# Fitting a helical minibinder to a DUF1428 protein

How do you bind a surface that mixes greasy side chains with acids and polar loops? This site on a DUF1428 domain-containing protein from Pseudomonadota offers methionines and aromatic rings to bury, but beside them sit carboxylates, amides and backbone groups that are costly to take out of water without a partner. The binder facing it is an 85-residue helical miniprotein.

Target sequence: MAYIDGVLVPVPVAEQENYAAWTARVSPLFLEYGATRVFDGWGDDIKDGKINDMRTAVVAAQQENVVFSWIEWPSKAVRDEGWEKLMADPRMNESGQPPFDGTRMIFGGFAPIVDISIKNGNPS

Starting binder: SAFIDFVLMMLRDLERRAPEVMGRREERRAVRTIRRLMRELERLKRKYDSGEADERSLEELTRVMRELAEALRIHREAAERAARQ

Structure prediction before any mutation:
Amino acid sequence: MAYIDGVLVPVPVAEQENYAAWTARVSPLFLEYGATRVFDGWGDDIKDGKINDMRTAVVAAQQENVVFSWIEWPSKAVRDEGWEKLMADPRMNESGQPPFDGTRMIFGGFAPIVDISIKNGNPS
Amino acid sequence: SAFIDFVLMMLRDLERRAPEVMGRREERRAVRTIRRLMRELERLKRKYDSGEADERSLEELTRVMRELAEALRIHREAAERAARQ
């Protein structure tokens, strides 16, 4: 069963290209340690909520956008070992500083309740 | 230094969850290690945020990250033991 890490962060709009460059350097490392997919999304159509929304959840400023990202793993066991090995890999330190305030990052792991896909039968 | 902030988040979570999977003696040792790593990372974060970080800071961060990896492994193994029937 798949396991998902979900991430929400505020990123200054002016830093979009720097963010894209940073995630292009870092995201492949997850695949080396067992992740099956990394998705990194720049907010395009974020809805305003009455009580809360994706912007308020990360305390996004007016000049900031929200990035929604996730890491797909084949299992929680692979995910837990993957993070252990990633933390020991010096490339995590050497990839440069991401252009956002890490204290506002929201992160968590999710076990699937429903995991349905149309795309099947591709080579592994 | 958003990576250090992420790592601090992971350490705070490990500290909180240690009693769920560890005995009292193992828990006390783990918490002492976690708190030391958090203090070291907070000092490193200040250096990176102020532009004062240098090659020694990177070496220190690399060492701290290796100790974190070991702490994660210990926690995972404890959780696996707790889950076995």

The structures are predictions, and every outcome is computed from them rather than measured. All substitutions are in the binder, and each mutant is compared with its parent, the best design up to that point.

At the start, binder helix 1 lies against the target's Pro98–Phe107 stretch and reaches Trp83, Met87 and Met92. Helix 3 runs past the target's Asn93, Ala88, Met87 and Glu84.

## The acidic edge and the binder's N-terminus

With Arg73→Thr, the predicted effect is negative. The helix 3 arginine packs against target Glu84, whereas threonine hydrogen-bonds to it. On helix 1, Val7 picks up target Met87 as Phe6 lets go of it. A long, positive side chain probably suits this acidic neighbor better than a short hydroxyl does. The starting design remains the parent.

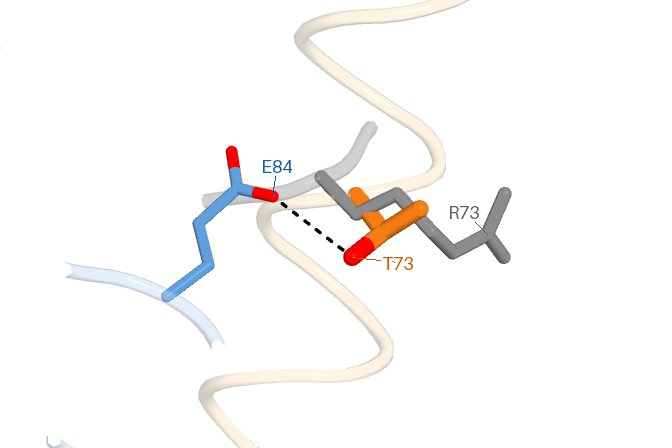
Arg73→Thr beside target Glu84, with the old side chain gray, the new one orange and target residues blue. In every panel, a dashed line is a polar contact in that particular model; the discussion ignores those that don't recur across predictions.

Ala2→Gly comes out ahead in the prediction. Alanine, near the start of helix 1, rests on target Pro98 and Phe100, while glycine only grazes that loop. Its neighbors gain, however: Ser1 packs against target Gln97, and Phe3 and Ile4 form backbone hydrogen bonds with it. Removing the methyl group may let the helix end settle where its exposed backbone can pair with the glutamine. Gly2 is carried forward.

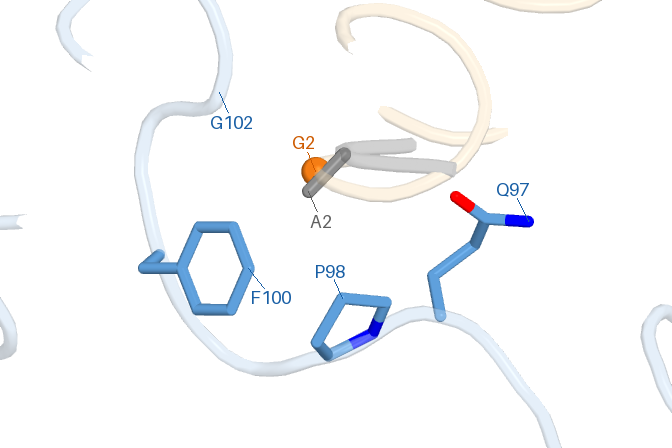
Ala2→Gly near target Gln97, Pro98, Phe100 and Gly102.

Predicted affinity decreases sharply for Gly2→Val/Leu72→Met/Arg73→Leu/Arg76→Ile. Valine packs on target Pro98, Phe100 and Met105, but the new links to Gln97 vanish. On helix 3, Met72 adds target Trp83 and Leu73 hardly reaches Glu84. Ile76 touches target Asp80 instead of forming arginine's salt bridges with Glu81 and Glu84. Both ends of the interface lose polar contacts, so the blame cannot be assigned to one substitution.

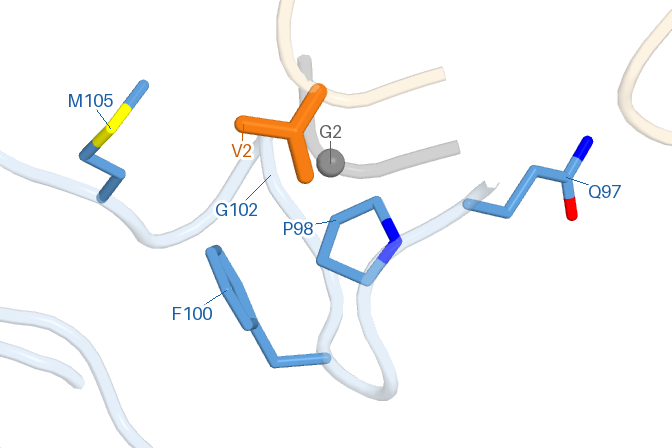
Gly2→Val with target Gln97, Pro98, Phe100, Gly102 and Met105.

## Helix 1 and the hydrophobic patch

Met10→Val leaves predicted affinity essentially unchanged. Methionine in helix 1 leans on target Met87, and the shorter valine scarcely reaches it, which suggests that this contact contributes little. The parent keeps Met10.

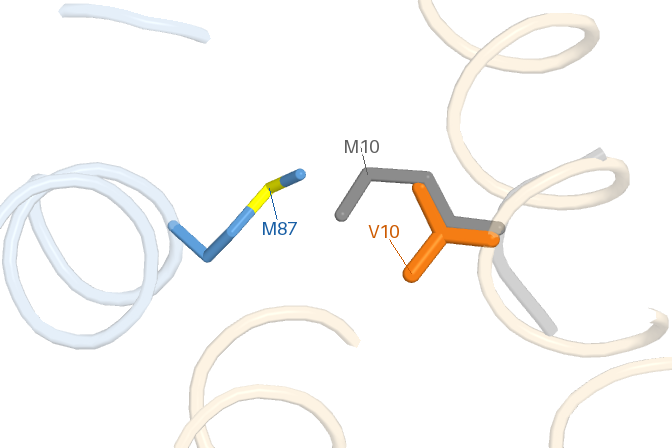
Met10→Val near target Met87.

The predicted effect of Asp5→Glu/Met10→Phe is strongly negative. Glutamate still packs against target Gly102 and Thr103 and is no longer close to the like charge of Asp101, but it loses aspartate's hydrogen bond to the Gly102 backbone. Phe10 contacts target Phe107 as well as Met87, while Ile4 loses Gln97 and Leu58 loses target Glu94. Either the longer acid or the bulky ring could be unsettling helix 1.

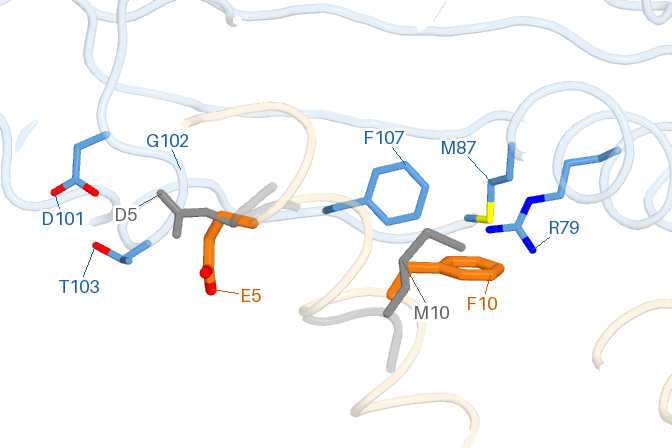
Asp5→Glu/Met10→Phe with target Met87, Asp101, Gly102, Thr103 and Phe107.

Gly2→Val/Phe3→Leu falls behind in the prediction. Valine again sits on target Pro98 and Phe100. Leu3 keeps target Met92 and adds Asn93, but gives up phenylalanine's contacts with Met87 and Pro98 and the backbone bond to Gln97. Ser1 and Ile4 also leave Gln97. Both Val2 mutants lose these links, hinting that a branched side chain obstructs them, though neither tests valine alone.

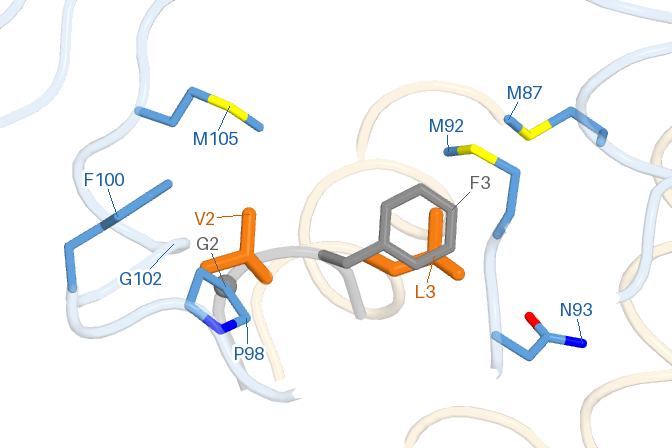
Gly2→Val/Phe3→Leu among target Met87, Met92, Asn93, Pro98 and Phe100.

For Phe6→Tyr/Leu58→Met, predicted affinity decreases a great deal. Tyrosine touches the same target residues as phenylalanine: Trp83, Met87, Met105 and Phe107. Met58 in helix 3 retains target Asn93 but drops Glu94, and the backbone bonds from Phe3 and Ile4 to Gln97 disappear. A hydroxyl may be expensive to bury in so nonpolar a patch, although the change at position 58 could also contribute.

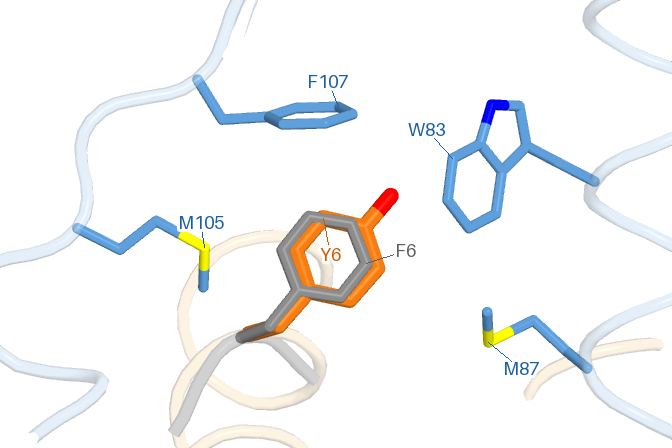
Phe6→Tyr against target Trp83, Met87, Met105 and Phe107.

## Around Asn93 and Gln97

Phe3→Leu/Leu58→Ser has a positive predicted effect. Leu3 trades the ring's packing on target Met87, Met92 and Pro98 for Asn93, this time keeping the backbone bond to Gln97. Where Leu58 merely packed against target Asn93 and Glu94, serine hydrogen-bonds to Asn93 through both backbone and side chain. Ser1 swaps its packing on Gln97 for a backbone bond, and Ile4 loses contact with it.

Giving the asparagine a polar partner is a plausible source of the gain, but the substitutions are not separated. Both enter the parent, including the Leu3 that was earlier part of a losing pair.

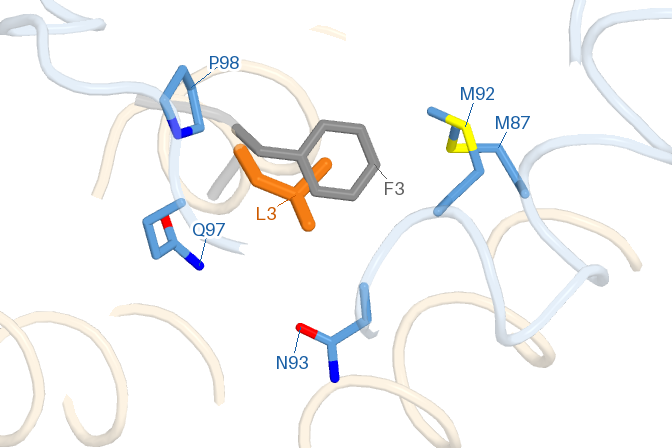
Phe3→Leu near target Met87, Met92, Asn93, Gln97 and Pro98.

Ser1→Asn/Tyr48→Phe/Leu72→Asn/Arg73→Ser comes out far behind in the prediction. Asn1, at the binder's tip, packs and hydrogen-bonds with target Gln97 in place of serine's backbone bond. Position 48 in helix 2 largely loses its packing on that glutamine, and Gly2 loses a backbone bond to it. Leu72 and Arg73 both lay against target Glu84; Asn72 now only brushes it, Ser73 makes a backbone bond to it, and Ala69 comes into contact. Poorer coverage of either Gln97 or Glu84 could account for the drop.

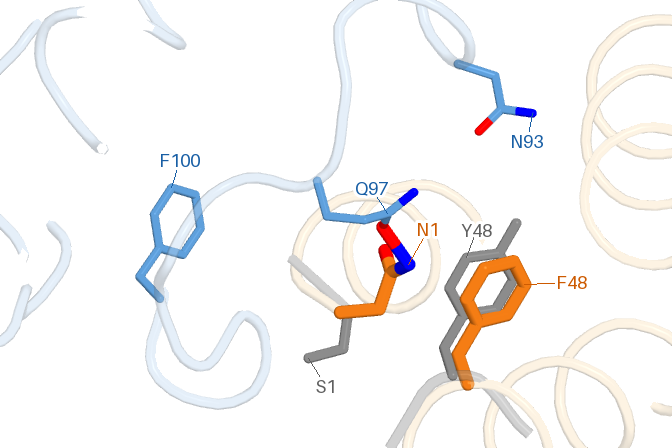
Ser1→Asn/Tyr48→Phe around target Asn93, Gln97 and Phe100.

## Helix 3 along Met87 and Glu84

Predicted affinity decreases with Met65→Ser. The methionine packs against target Met87, and serine replaces that contact with a hydrogen bond to the Met87 backbone. As this is a lone substitution, the inference is fairly direct: the new bond does not repay the lost hydrophobic packing. Met65 stays.

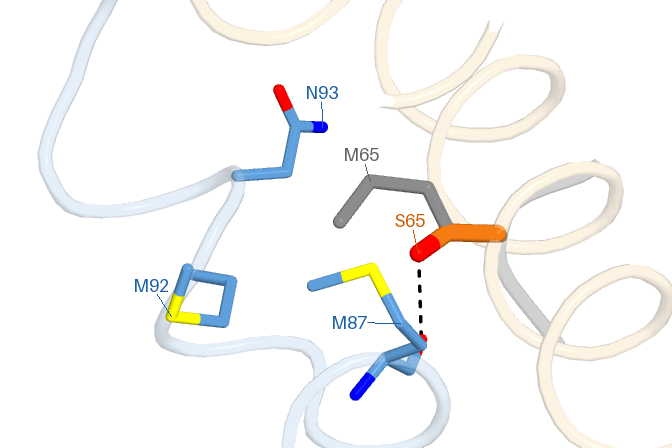
Met65→Ser near target Met87, Met92 and Asn93.

Leu72→Pro/Arg73→Met has a large negative predicted effect. Both original residues pack on target Glu84, and neither replacement holds a steady target contact. His75 now touches Glu84, but Arg76 loses its salt bridge there and Gly2 its backbone bond to Gln97. Proline lacks the amide hydrogen needed within a helix and may distort this segment, while methionine removes a positive charge beside the acid.

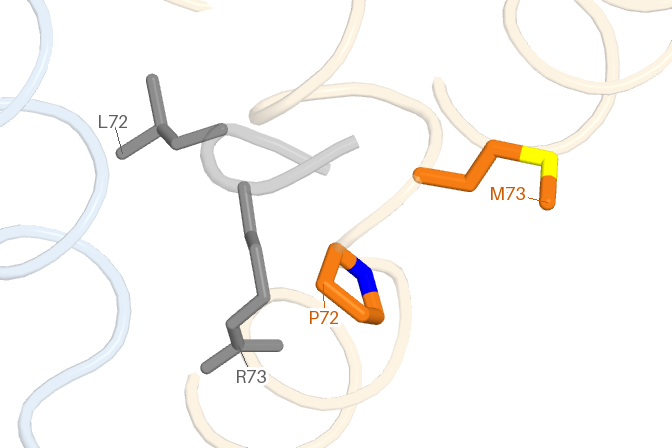
Leu72→Pro/Arg73→Met, with the old binder laid onto the new pose and no target residue close enough to draw.

With Thr62→Asn/Arg66→Ala/Ala69→Gly/Leu72→Met, predicted affinity increases. Asn62 preserves threonine's packing on target Pro90 and its hydrogen bond to Asn93. Ala66 rests on target Ala88, which arginine hardly touched, while Gly69 gives up most of alanine's contact with Met87 and Ala88. Position 72 moves from target Glu84 to Trp83, a natural partner for a flexible, nonpolar methionine. Elsewhere, Met10 gains target Phe107 and Ser1 loses its bond to Gln97.

Smaller residues at 66 and 69 may let the helices fit together better, but no single substitution can claim the gain. All four join the parent.

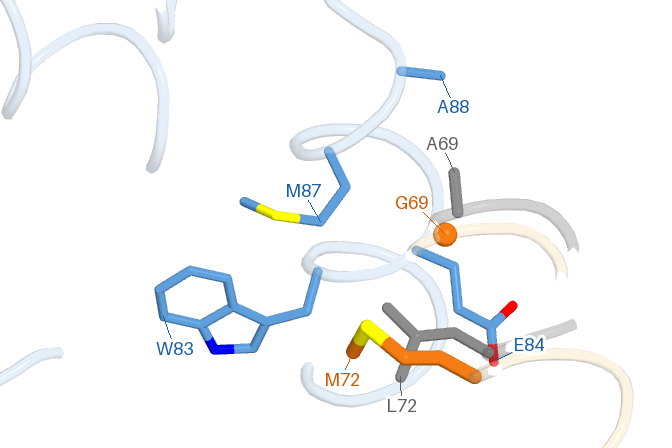
Leu72→Met and Ala69→Gly opposite target Trp83, Glu84, Met87 and Ala88.

The prediction puts Leu61→Ser/Gly69→Tyr far behind. Serine loses most of leucine's packing on target Asn93, while tyrosine presses against target Glu84, Lys85 and Ala88 where glycine made little contact. Leu3 gains target Met92 and Phe6 regains Met87. However, Asp5 loses its bond to the Thr103 backbone, Met10 leaves Phe107, and Ser58 loses its backbone bond to Asn93. Such scattered changes suggest a shifted binder, perhaps wedged by the ring or loosened by the missing leucine.

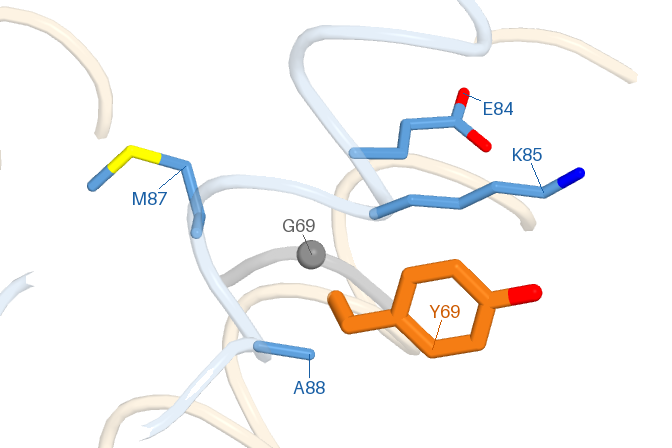
Gly69→Tyr against target Glu84, Lys85, Met87 and Ala88.

## Where the two binder helices meet the target helix

The predicted effect is negative for Phe6→Leu/Met65→Ala/Ala66→Arg/Arg73→Lys. Leu6 keeps target Trp83 and Met105 but misses Phe107, and Ala65 is almost out of reach of Met87. Arg66 still packs on target Ala88 and adds a backbone-to-backbone bond with Met87; Lys73, like arginine, lies against Glu84. Leu3 gains target Met92 and Met10 gains Trp83, while Asp5 loses its bond to Gly102 and Tyr48 its contact with Gln97. Reduced hydrophobic packing at 6 and 65 is a reasonable, though unisolated, explanation.

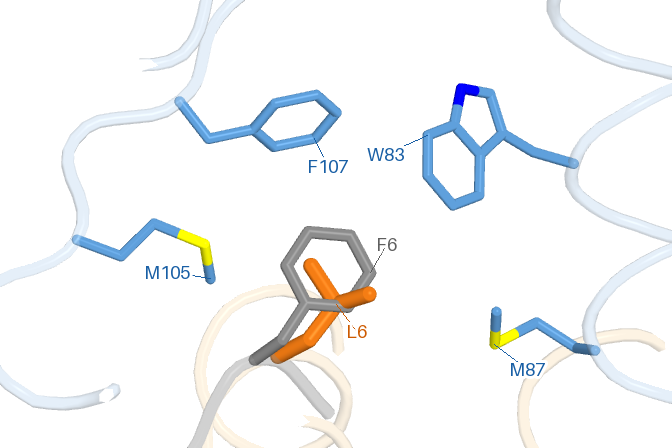
Phe6→Leu with target Trp83, Met87, Met105 and Phe107.

Gly69→His makes predicted affinity decrease steeply. Unlike glycine, histidine packs on target Glu84, Met87 and Ala88 and hydrogen-bonds to the Glu84 backbone. Leu3, Asn62 and Met72 also add packing, but Ala66 loses target Ala88 and Met10 loses Phe107. The added contacts alone would not suggest this result. Together with the tyrosine mutant, it implies that there is too little room for a ring at 69 without disturbing the fit.

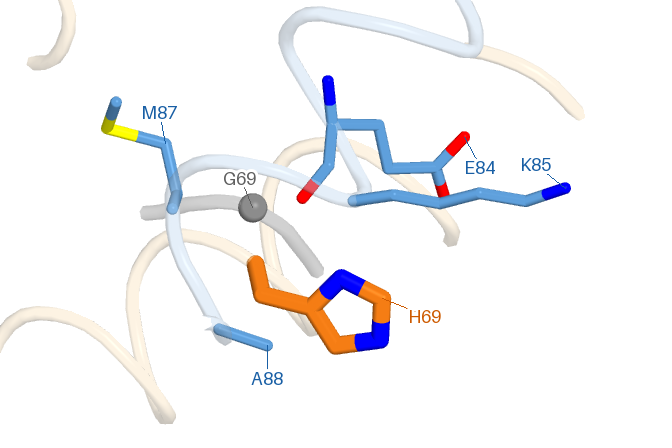
Gly69→His against target Glu84, Lys85, Met87 and Ala88.

Phe6→Ser/Met65→Trp ends up a long way behind in the prediction. Serine abandons phenylalanine's packing on target Trp83 and Phe107 and only skims Gly102 and Met105. Trp65 keeps target Met87 and adds Met92. Leu3 shifts from target Asn93 to Trp22 and Pro98, and Asp5 loses its bonds to the Gly102 and Thr103 backbone. Helix 1 appears displaced, whether through losing its aromatic anchor, making room for tryptophan, or both.

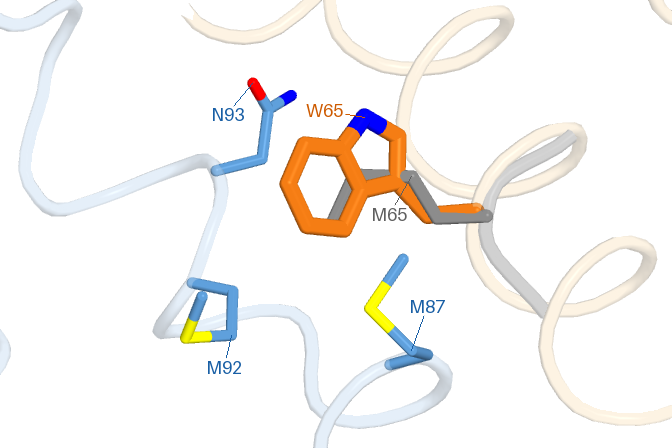
Met65→Trp near target Met87, Met92 and Asn93.

## What this target wants from a binder

The best design carries Ala2→Gly/Phe3→Leu/Leu58→Ser/Thr62→Asn/Arg66→Ala/Ala69→Gly/Leu72→Met. It comes out far ahead of the start in the prediction, and its interface is modelled with confidence.

Final binder: SGLIDFVLMMLRDLERRAPEVMGRREERRAVRTIRRLMRELERLKRKYDSGEADERSSEELNRVMAELGEAMRIHREAAERAARQ

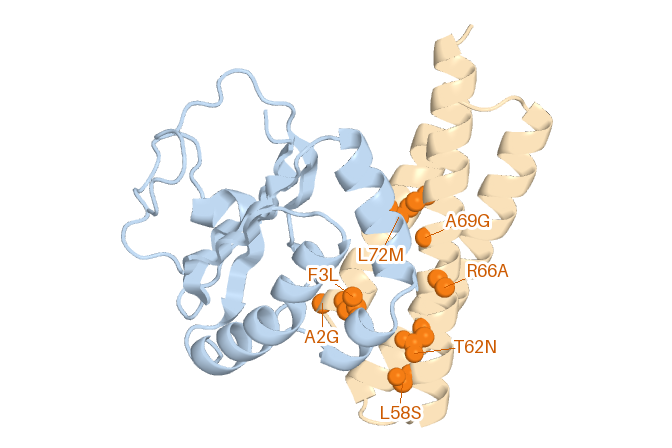
The final complex, with the target pale blue, the binder pale orange and side chains that differ from the start shown as orange spheres.

The predictions favor a nonpolar center. Binder Phe6 covers target Trp83, Met105 and Phe107, supported by Met9 and Met10, while Met65 and Leu68 meet Met87 and Met72 meets Trp83. Position 10 tolerates valine, but serine at 65 is unfavorable. Every mutant replacing Phe6 loses ground, although each carries other substitutions too.

Around that center, the predictions favor matched polar partners. Binder Ser58 and Asn62 hydrogen-bond to target Asn93, flanked by Leu3 and Leu61. Asp5 bonds to the target's Gly102 and Thr103 backbone despite nearby Asp101, and Arg73 and Arg76 supply long, positive side chains beside Glu84.

Small residues are favored where the approach looks tight: glycine at binder position 2, which appears to let the N-terminal backbone reach target Gln97, and, less cleanly established, alanine at 66 and glycine at 69. The models argue against rings at 69 and stripping positive charge from beside Glu84, and more tentatively against valine at 2 and proline at 72. Above all, they favor substitutions that preserve the overall fit, since extra local contacts often arrive with losses elsewhere.